A proline, set in a loop just after a glycine and a glutamate, was the landmark of the site on this target, an IS110 family transposase from Alphaproteobacteria (possibly a single domain of it). The binder was a 115-residue nanobody. Every structure and outcome here was computed, and none was measured in an assay.

Target sequence: MFYAALDVSLRSVAVCIIDSDGKVRFERSVPSDVPDLVACLNEFGEPIHQVGLEAGTLTQHLTYGLREAGFDVVCMEARQVAAALSANLH

Starting nanobody: EVQLVESGGGLVQTGDSLRLSCAASGSTSSISVMAWFRQAPGKQRELVARVFRSGSAEYADFAKVRFTISRDTAKQTVYLQMSSLRPEDTAVYYCAVYAGRDQYWGQGTQVTVSS

Computed backbone of the complex, before any changes:
């Protein structure tokens, strides 16, 4: 079971995919747009159970596009994203 | 580059079954995901199902019970078996393939379900 954490900036997204044991399996930085982000997640080539990102105006377009592409997107606070990444980086 | 050829669409009645096929050719060794999307008139395109290189599949909620996606790796072909079809399944069905960082789309095949 895999989870993606997205750290969204104005021009780029840092993508981190972890397994259920918290091991990092995939890391990339991609342009902040829907086509590049979807392609990046699909490059991983395994089912992603959830995609987490911080809610906000910068992320609404990405959230919609990811859901349209069939991803289960969960919006969360910045500290929740950071904590999830920290707790799972072993 | 990947080329996609879709087939299997048509006009059927409520309760019928259809099997859609999409054959990929060209530079197919890097394909990670093969998928079916659909777009009904006046609606946004939506995922129906996708199958990963591992053979695992994911389905939209509306498709989980009635549709089955499968992949023939030797032929690089993805199938969508649709059963118990309803008028609301009427749409253009698109094959999509993700290979490396590239995304390829078929031209679409029309499925029309009459009552």
């Amino acid at each position: 079971m895999f989870y993606a954490a997205l750290d969204v900036s104005l021009r780029s997204v840092a993508v981190c995919i972890i397994d259920s044991d918290g091991k990092v399996r995939f890391e990339r930085s991609v342009p902040s747009d829907v086509p590049d982000l979807v392609a990046c997640l699909n490059e991983f080539g395994e089912p992603i159970h959830q995609v987490g990102l911080e809610a906000g105006t910068l992320t609404q377009h990405l959230t919609y596009g990811l859901r349209e592409a069939g991803f289960d997107v969960v919006c969360m606070e910045a500290r929740q994203v950071a904590a999830a990444l920290s707790a799972n980086l072993h | 580059e990947v080329q996609l050829v879709e087939s299997g669409g048509g006009l059927v009645q409520t309760g019928d079954s259809l099997r859609l096929s999409c054959a990929a050719s060209g530079s197919t060794s890097s394909i990670s995901v093969m998928a079916w999307f659909r777009q009904a008139p006046g609606k946004q395109r939506e995922l129906v199902a996708r199958v990963f290189r591992s053979g695992s599949a994911e389905y939209a909620d509306f498709a989980k019970v009635r549709f089955t996606i499968s992949r023939d790796t030797a032929k690089q072909t993805v199938y969508l078996q649709m059963s118990s079809l309803r008028p609301e399944d009427t749409a253009v069905y698109y094959c999509a393939v993700y290979a490396g960082r590239d995304q390829y789309w078929g031209q679409g095949t029309q499925v029309t379900v009459s009552s």

Residues were numbered sequentially along each chain, without an antibody scheme. In the starting model, the nanobody's CDR2 lay along the target's Gly45–Pro47 loop and reached Ala69, Gly70 and Phe71. CDR1 met target Asn42, CDR3 faced the helix carrying Asp36 and Val38, and framework residues touched target Tyr64, Ala69 and Gly70. Each round made swaps in the nanobody and was compared with the parent sequence, the best design up to that point.

Round 1 tried R50Y in CDR2, where the arginine hydrogen-bonded to the backbone of target Ala69 and Gly70 and rested against Phe71. Predicted affinity fell sharply, and the variant could not be placed reliably on the target. Tyrosine probably could not replace a flexible side chain able to donate hydrogen bonds to neighboring carbonyls at the end of a helix.

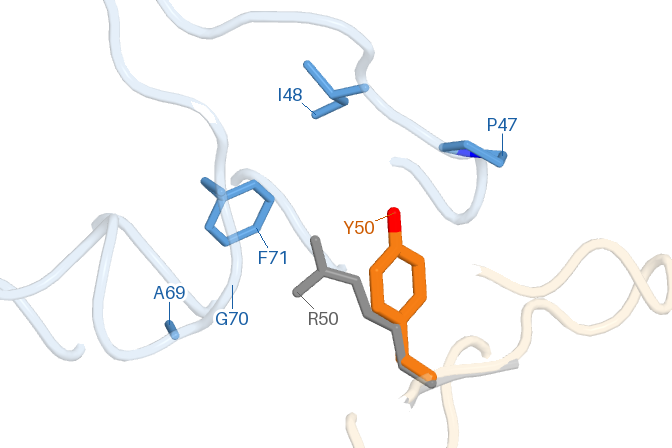
R50Y is overlaid on the parent pose near target Ala69, Gly70 and Phe71, with the old side chain gray, the new one orange and target residues blue. In every panel, a dashed line is a polar contact in that particular model; some don't hold up in repeat predictions, and the text doesn't count them.

Round 2 combined V33T/R50Y/S56F. Besides Arg50, this replaced CDR1 Val33, which leaned on target Asn42, and CDR2 Ser56, which touched Pro47. Modelled affinity dropped steeply, with no dependable pose. R50Y had done as much alone, so little could be learned about the other swaps.

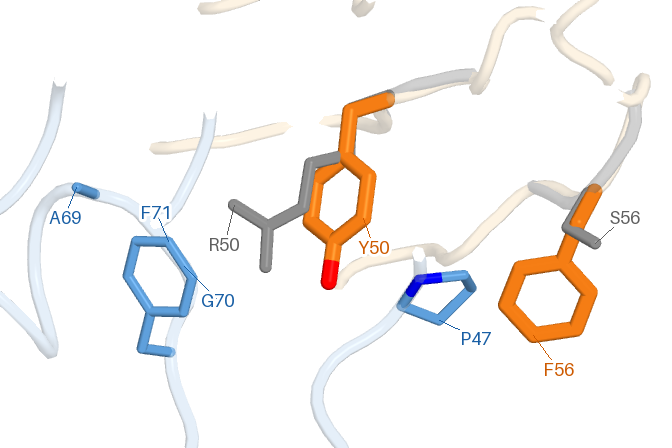
R50Y and S56F are overlaid on the parent pose beside target Pro47, Ala69, Gly70 and Phe71.

Round 3 made F52L, at the CDR2 position lying against target Gly45, Glu46 and Pro47. Predicted affinity rose, and the variant became the parent sequence. Leucine kept those contacts, while nanobody Ser54 and Glu58 gained hydrogen bonds to the backbone of target Gly45 and Ile48, respectively. Leucine may have let CDR2 settle more closely while still covering the loop.

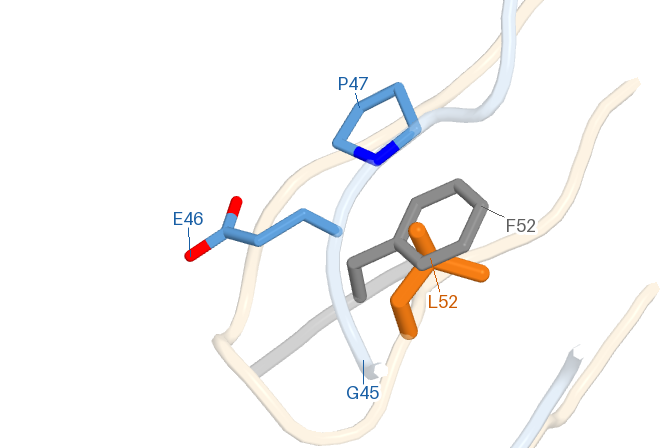
F52L is shown against target Gly45, Glu46 and Pro47.

Round 4 tested E58N, changing the CDR2 glutamate that touched target Pro47 and hydrogen-bonded to the Ile48 backbone. Computed affinity fell, so the parent stayed. Asparagine still met Pro47 but lost the hydrogen bond, perhaps for lack of reach. Nanobody Arg50 exchanged its bond to target Gly70 for one to Asn42, and framework Phe37 left target Ala69, suggesting a wider shift.

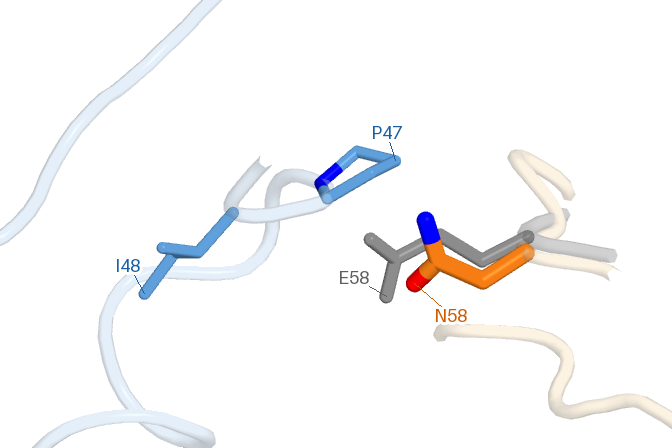
E58N is shown beside target Pro47 and Ile48.

In round 5, R50M/R101L replaced both the arginine at target Ala69 and Gly70 and the CDR3 arginine that lay on Pro35 and formed a salt bridge with Asp36. Predicted affinity fell a long way, and no convincing complex emerged. Neither new side chain could supply those polar interactions, though the loss could not be divided between them.

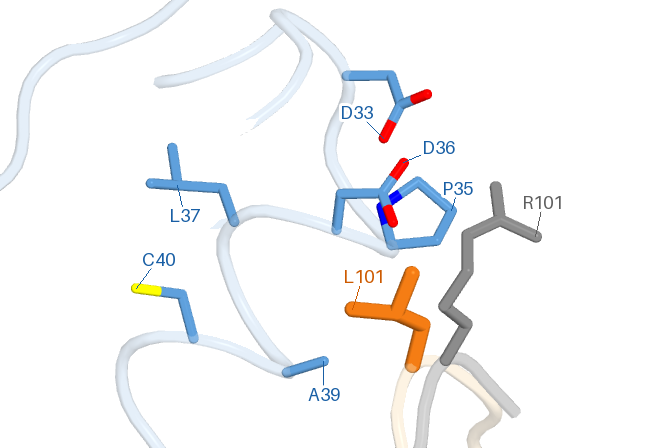
R101L is overlaid on the parent pose near target Asp33, Pro35 and Asp36.

Round 6 took E58F to the glutamate contacting target Pro47 and the Ile48 backbone. The result was a large fall in expected affinity and an uncertain pose. Aromatic rings often stack well on proline, but this one could not keep the hydrogen bond and may have been too bulky.

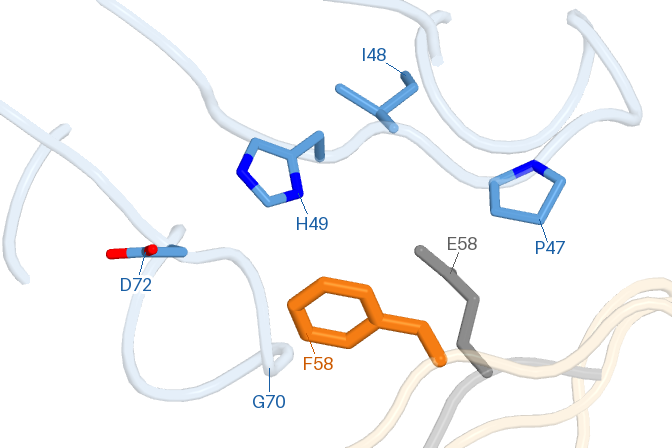
E58F is shown near target Pro47, Ile48 and His49.

Round 7 paired R50K/R101D, again changing the arginines at the target's Ala69–Gly70 backbone and at Asp36. Predicted affinity dropped heavily, leaving no trustworthy binding mode. Lysine kept the charge but lacked arginine's broad hydrogen-bonding head, and aspartate would have faced an acidic patch. Either could have been responsible.

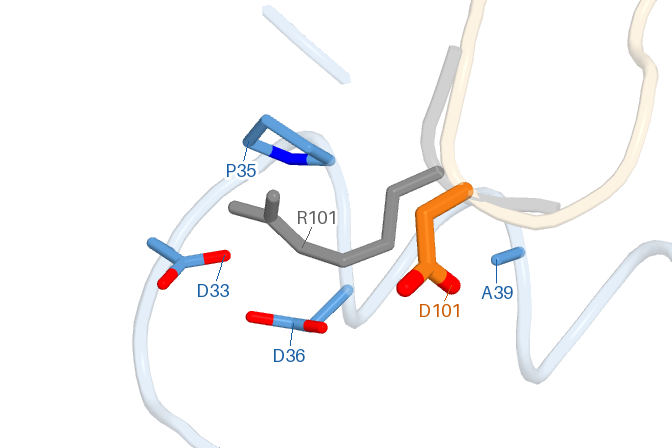
R101D is shown near target Asp33, Pro35 and Asp36.

Round 8 introduced V33T/L52T, where the valine touched target Asn42 and the leucine covered Gly45 through Pro47. Modelled affinity fell sharply, and the pose was unresolved. Short, polar threonine may have covered the loop poorly, but its effect was not separated from that of V33T.

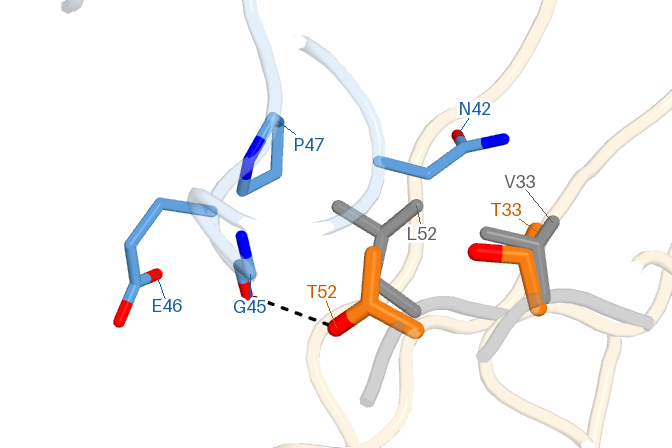
L52T and V33T are shown with target Asn42, Gly45, Glu46 and Pro47.

Round 9 brought together S54R/E58N/Q103H. CDR2 Ser54 hydrogen-bonded to the target's Gly45 backbone, Glu58 contacted Pro47 and Ile48, and CDR3 Gln103 had no lasting target contact. Predicted affinity rose, and all three swaps entered the parent sequence. Arg54 and His103 made no persistent contacts, and Asn58 retained only Pro47. Elsewhere, nanobody Phe37 gained target Gly70 and Tyr98 gained Ala69, while Arg50 left Phe71. Since E58N alone had been unfavorable, one or both of its partners apparently compensated, in a way the contacts did not explain.

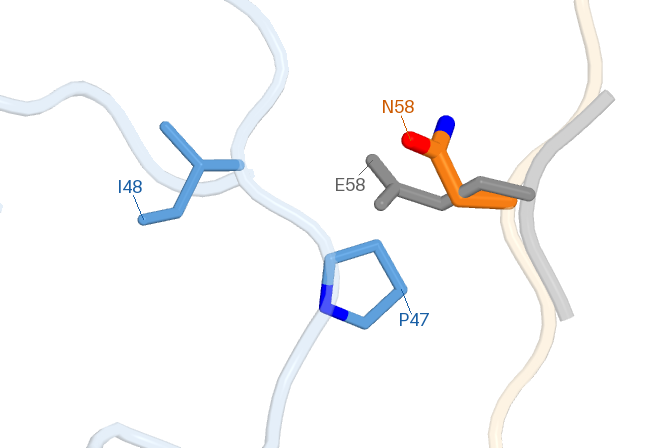
E58N, one of this round's swaps, is shown beside target Pro47 and Ile48.

Round 10 tried R50Q/A57L, altering the arginine bonded to target Ala69 and Gly70 and a CDR2 alanine that only grazed Pro47. Computed affinity fell steeply, with no reliable placement. Glutamine could donate hydrogen bonds but was shorter and uncharged, which may have mattered; crowding by leucine was also possible.

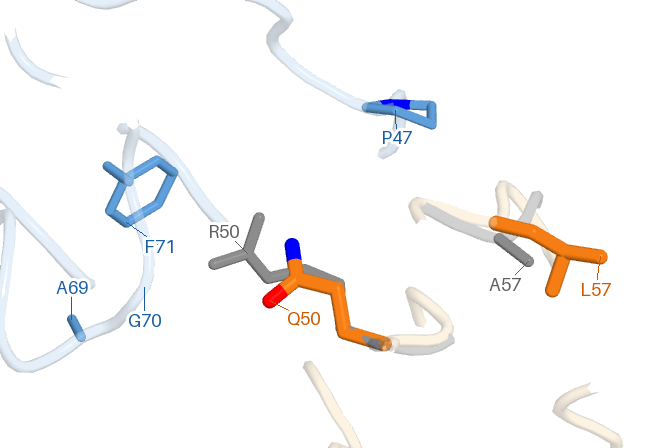
R50Q and A57L are overlaid on the parent pose near target Pro47, Ala69, Gly70 and Phe71.

Round 11 used R50M/L52K, at the residues holding the target's Ala69–Gly70 backbone and covering its Gly45–Pro47 loop. A large drop in predicted affinity followed, and the model found no settled arrangement. Methionine could not make arginine's hydrogen bonds, and any attraction between lysine and target Glu46 was evidently not enough to rescue the pair.

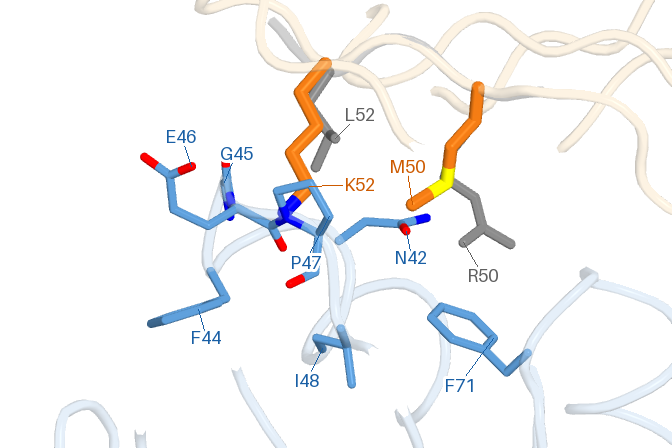
R50M and L52K are overlaid on the parent pose near target Gly45, Glu46, Pro47 and Phe71.

Round 12 made Y98K in CDR3, where the tyrosine sat against target Val38 and Ala69. Expected affinity plunged, and no credible pose remained. Those small nonpolar side chains probably suited a broad ring much better than a narrow chain ending in a charge.

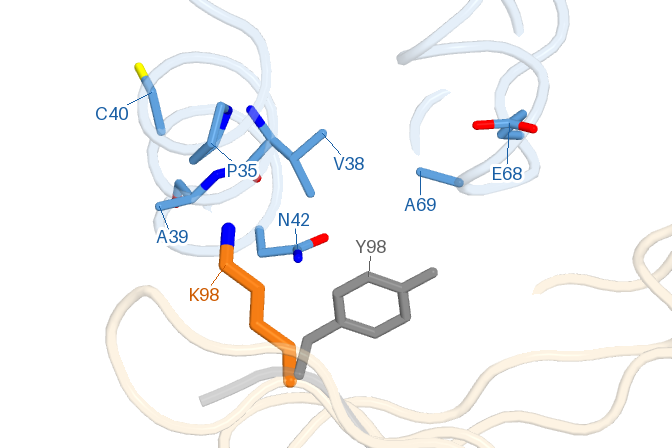
Y98K is overlaid on the parent pose near target Val38, Asn42 and Ala69.

Round 13 combined S32F/L52V/N58K. CDR1 Ser32 by then only brushed target Asn42, Leu52 covered Gly45 through Pro47, and Asn58 touched Pro47. Predicted affinity fell greatly, and the complex was poorly defined. Valine may have been too short for the loop, although either of the larger replacements could also have disturbed the fit.

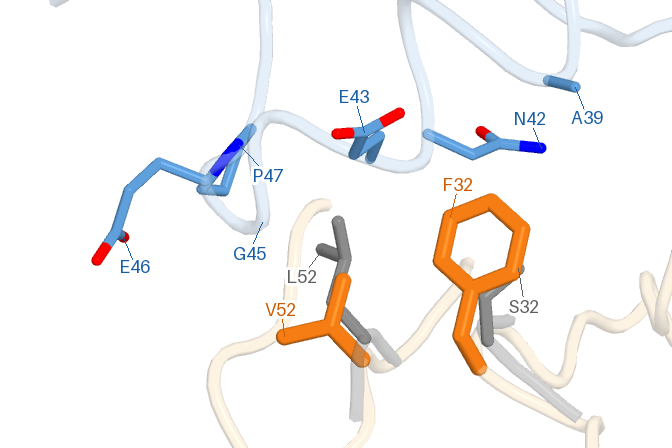
L52V and S32F are overlaid on the parent pose near target Asn42, Gly45, Glu46 and Pro47.

In round 14, R50S/Y98R changed the arginine bonded to target Ala69 and Gly70 and the tyrosine on Val38 and Ala69. Modelled affinity went down sharply, without a dependable pose. Serine was probably too short to reach the backbone, and the new arginine put a charge on nonpolar surface. Both readings agreed with earlier rounds, but neither swap was tested alone.

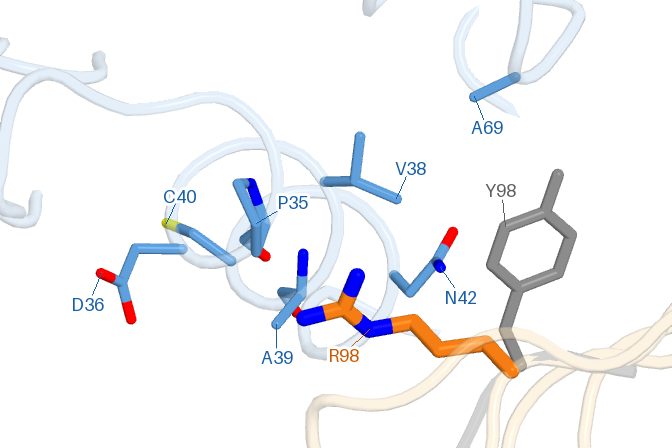
Y98R is overlaid on the parent pose near target Asp36, Val38 and Ala69.

Round 15 tested L52Y/R53S, replacing the leucine on target Gly45, Glu46 and Pro47 and its CDR2 neighbor, which had no regular target contact. Predicted affinity rose, and the pair was carried into the parent sequence. Tyrosine covered the same stretch, and Ser53 stayed clear of the target. Nanobody Arg50 regained target Phe71, and Ser56 gained a hydrogen bond to the Gly45 backbone. Leucine had earlier outperformed phenylalanine, so a ring alone was an unlikely explanation; the hydroxyl, R53S or the changed background could each have contributed.

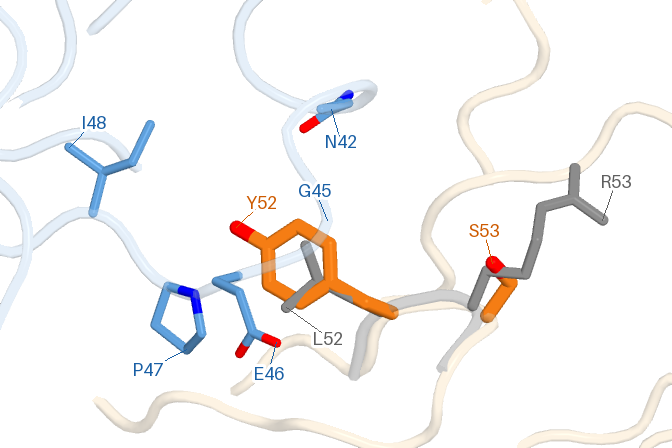
L52Y and R53S are shown by target Asn42 and the Gly45–Ile48 stretch.

Round 16 made Y52N at the tyrosine spanning target Gly45 through Pro47. Computed affinity fell sharply. Asparagine made only glancing contact with Gly45, and nanobody Arg50 again traded its bond to target Gly70 for one to Asn42. This single swap suggested that position 52 needed enough nonpolar bulk to cover the loop, which may also have helped hold Arg50 in place.

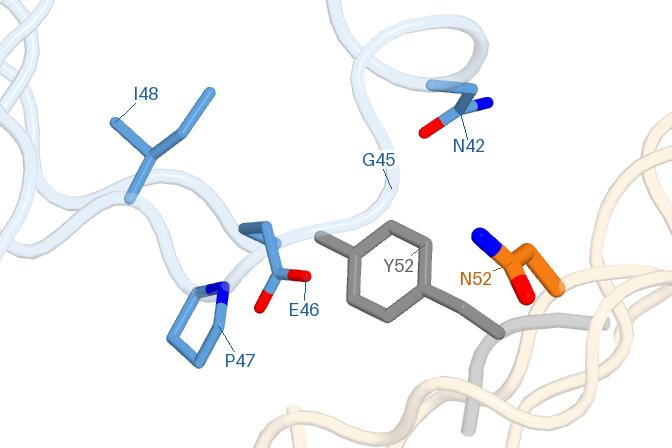
Y52N is shown near target Asn42, Gly45, Glu46 and Pro47.

Round 17 tried R54V/S56W. Arg54 just skimmed target Phe44, while Ser56 hydrogen-bonded to Glu46 and the Gly45 backbone and touched Pro47. Predicted affinity dropped far below the parent's, and the pose became uncertain. Tryptophan plausibly crowded a spot suited to a small hydroxyl side chain, though R54V could have shared the blame.

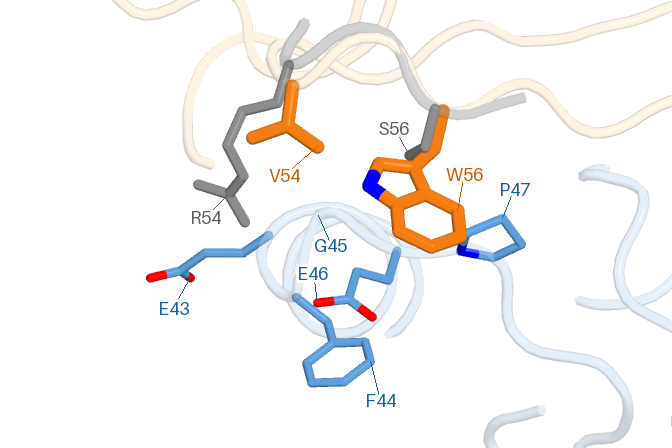
S56W and R54V are shown along target Phe44, Gly45, Glu46 and Pro47.

Round 18 introduced R101Y, where the arginine formed salt bridges with target Asp33 and Asp36 and lay against Pro35 and Asp36. Expected affinity fell steeply, and the parent was kept. Tyrosine rested on target Asp36 and Ala39 without the salt bridges, and nanobody Ser56 lost its bond to target Gly45. Packing apparently could not substitute for positive charge at this acidic patch.

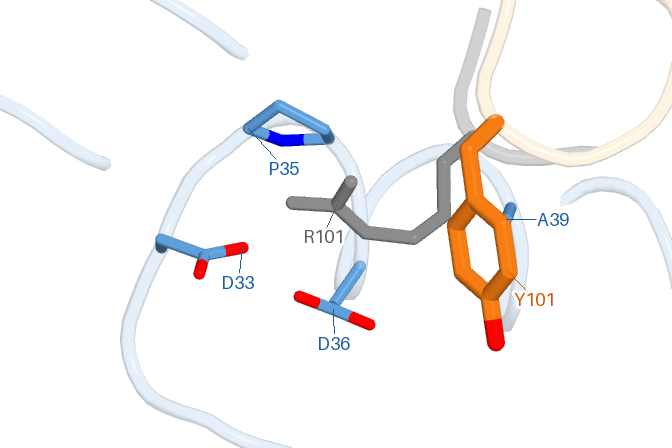
R101Y is shown near target Asp33, Pro35, Asp36 and Ala39.

The best design overall came from round 15 and differed from the start by F52Y/R53S/S54R/E58N/Q103H. Its predicted affinity was far higher than the starting nanobody's, although the modelled interface carried only moderate confidence.

Final nanobody: EVQLVESGGGLVQTGDSLRLSCAASGSTSSISVMAWFRQAPGKQRELVARVYSRGSANYADFAKVRFTISRDTAKQTVYLQMSSLRPEDTAVYYCAVYAGRDHYWGQGTQVTVSS

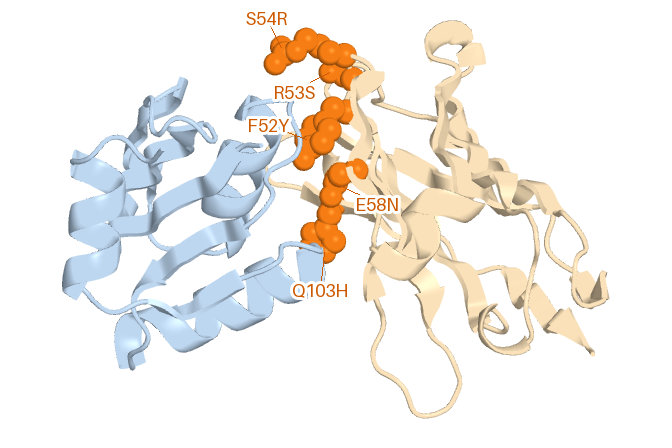
The whole final complex is shown with the target pale blue, the nanobody pale orange and the side chains that differ from the start as orange spheres.

Taken together, the predictions favored a binder with arginine at position 50, hydrogen-bonding to the backbone of target Ala69 and Gly70, and another at 101, pairing with Asp33 and Asp36. Every variant that replaced either fared far worse, though only the tyrosine swaps were tested alone. They also favored a substantial, largely nonpolar side chain at 52, such as tyrosine or leucine, over the target's Gly45–Pro47 loop, and tyrosine at 98 against Val38 and Ala69.

With less direct support, the models favored a small hydrogen-bonding residue at 56 and glutamate at 58, or asparagine when accompanied by S54R/Q103H. Nanobody Val33 on target Asn42, and framework Phe37 and Leu47 around target Gly70, completed the interface but were never changed in isolation. The changes to avoid, by these predictions, were removing either key arginine, putting a short polar residue at 52 or a positive charge at 98, and placing a bulky ring at 58 or, probably, at 56.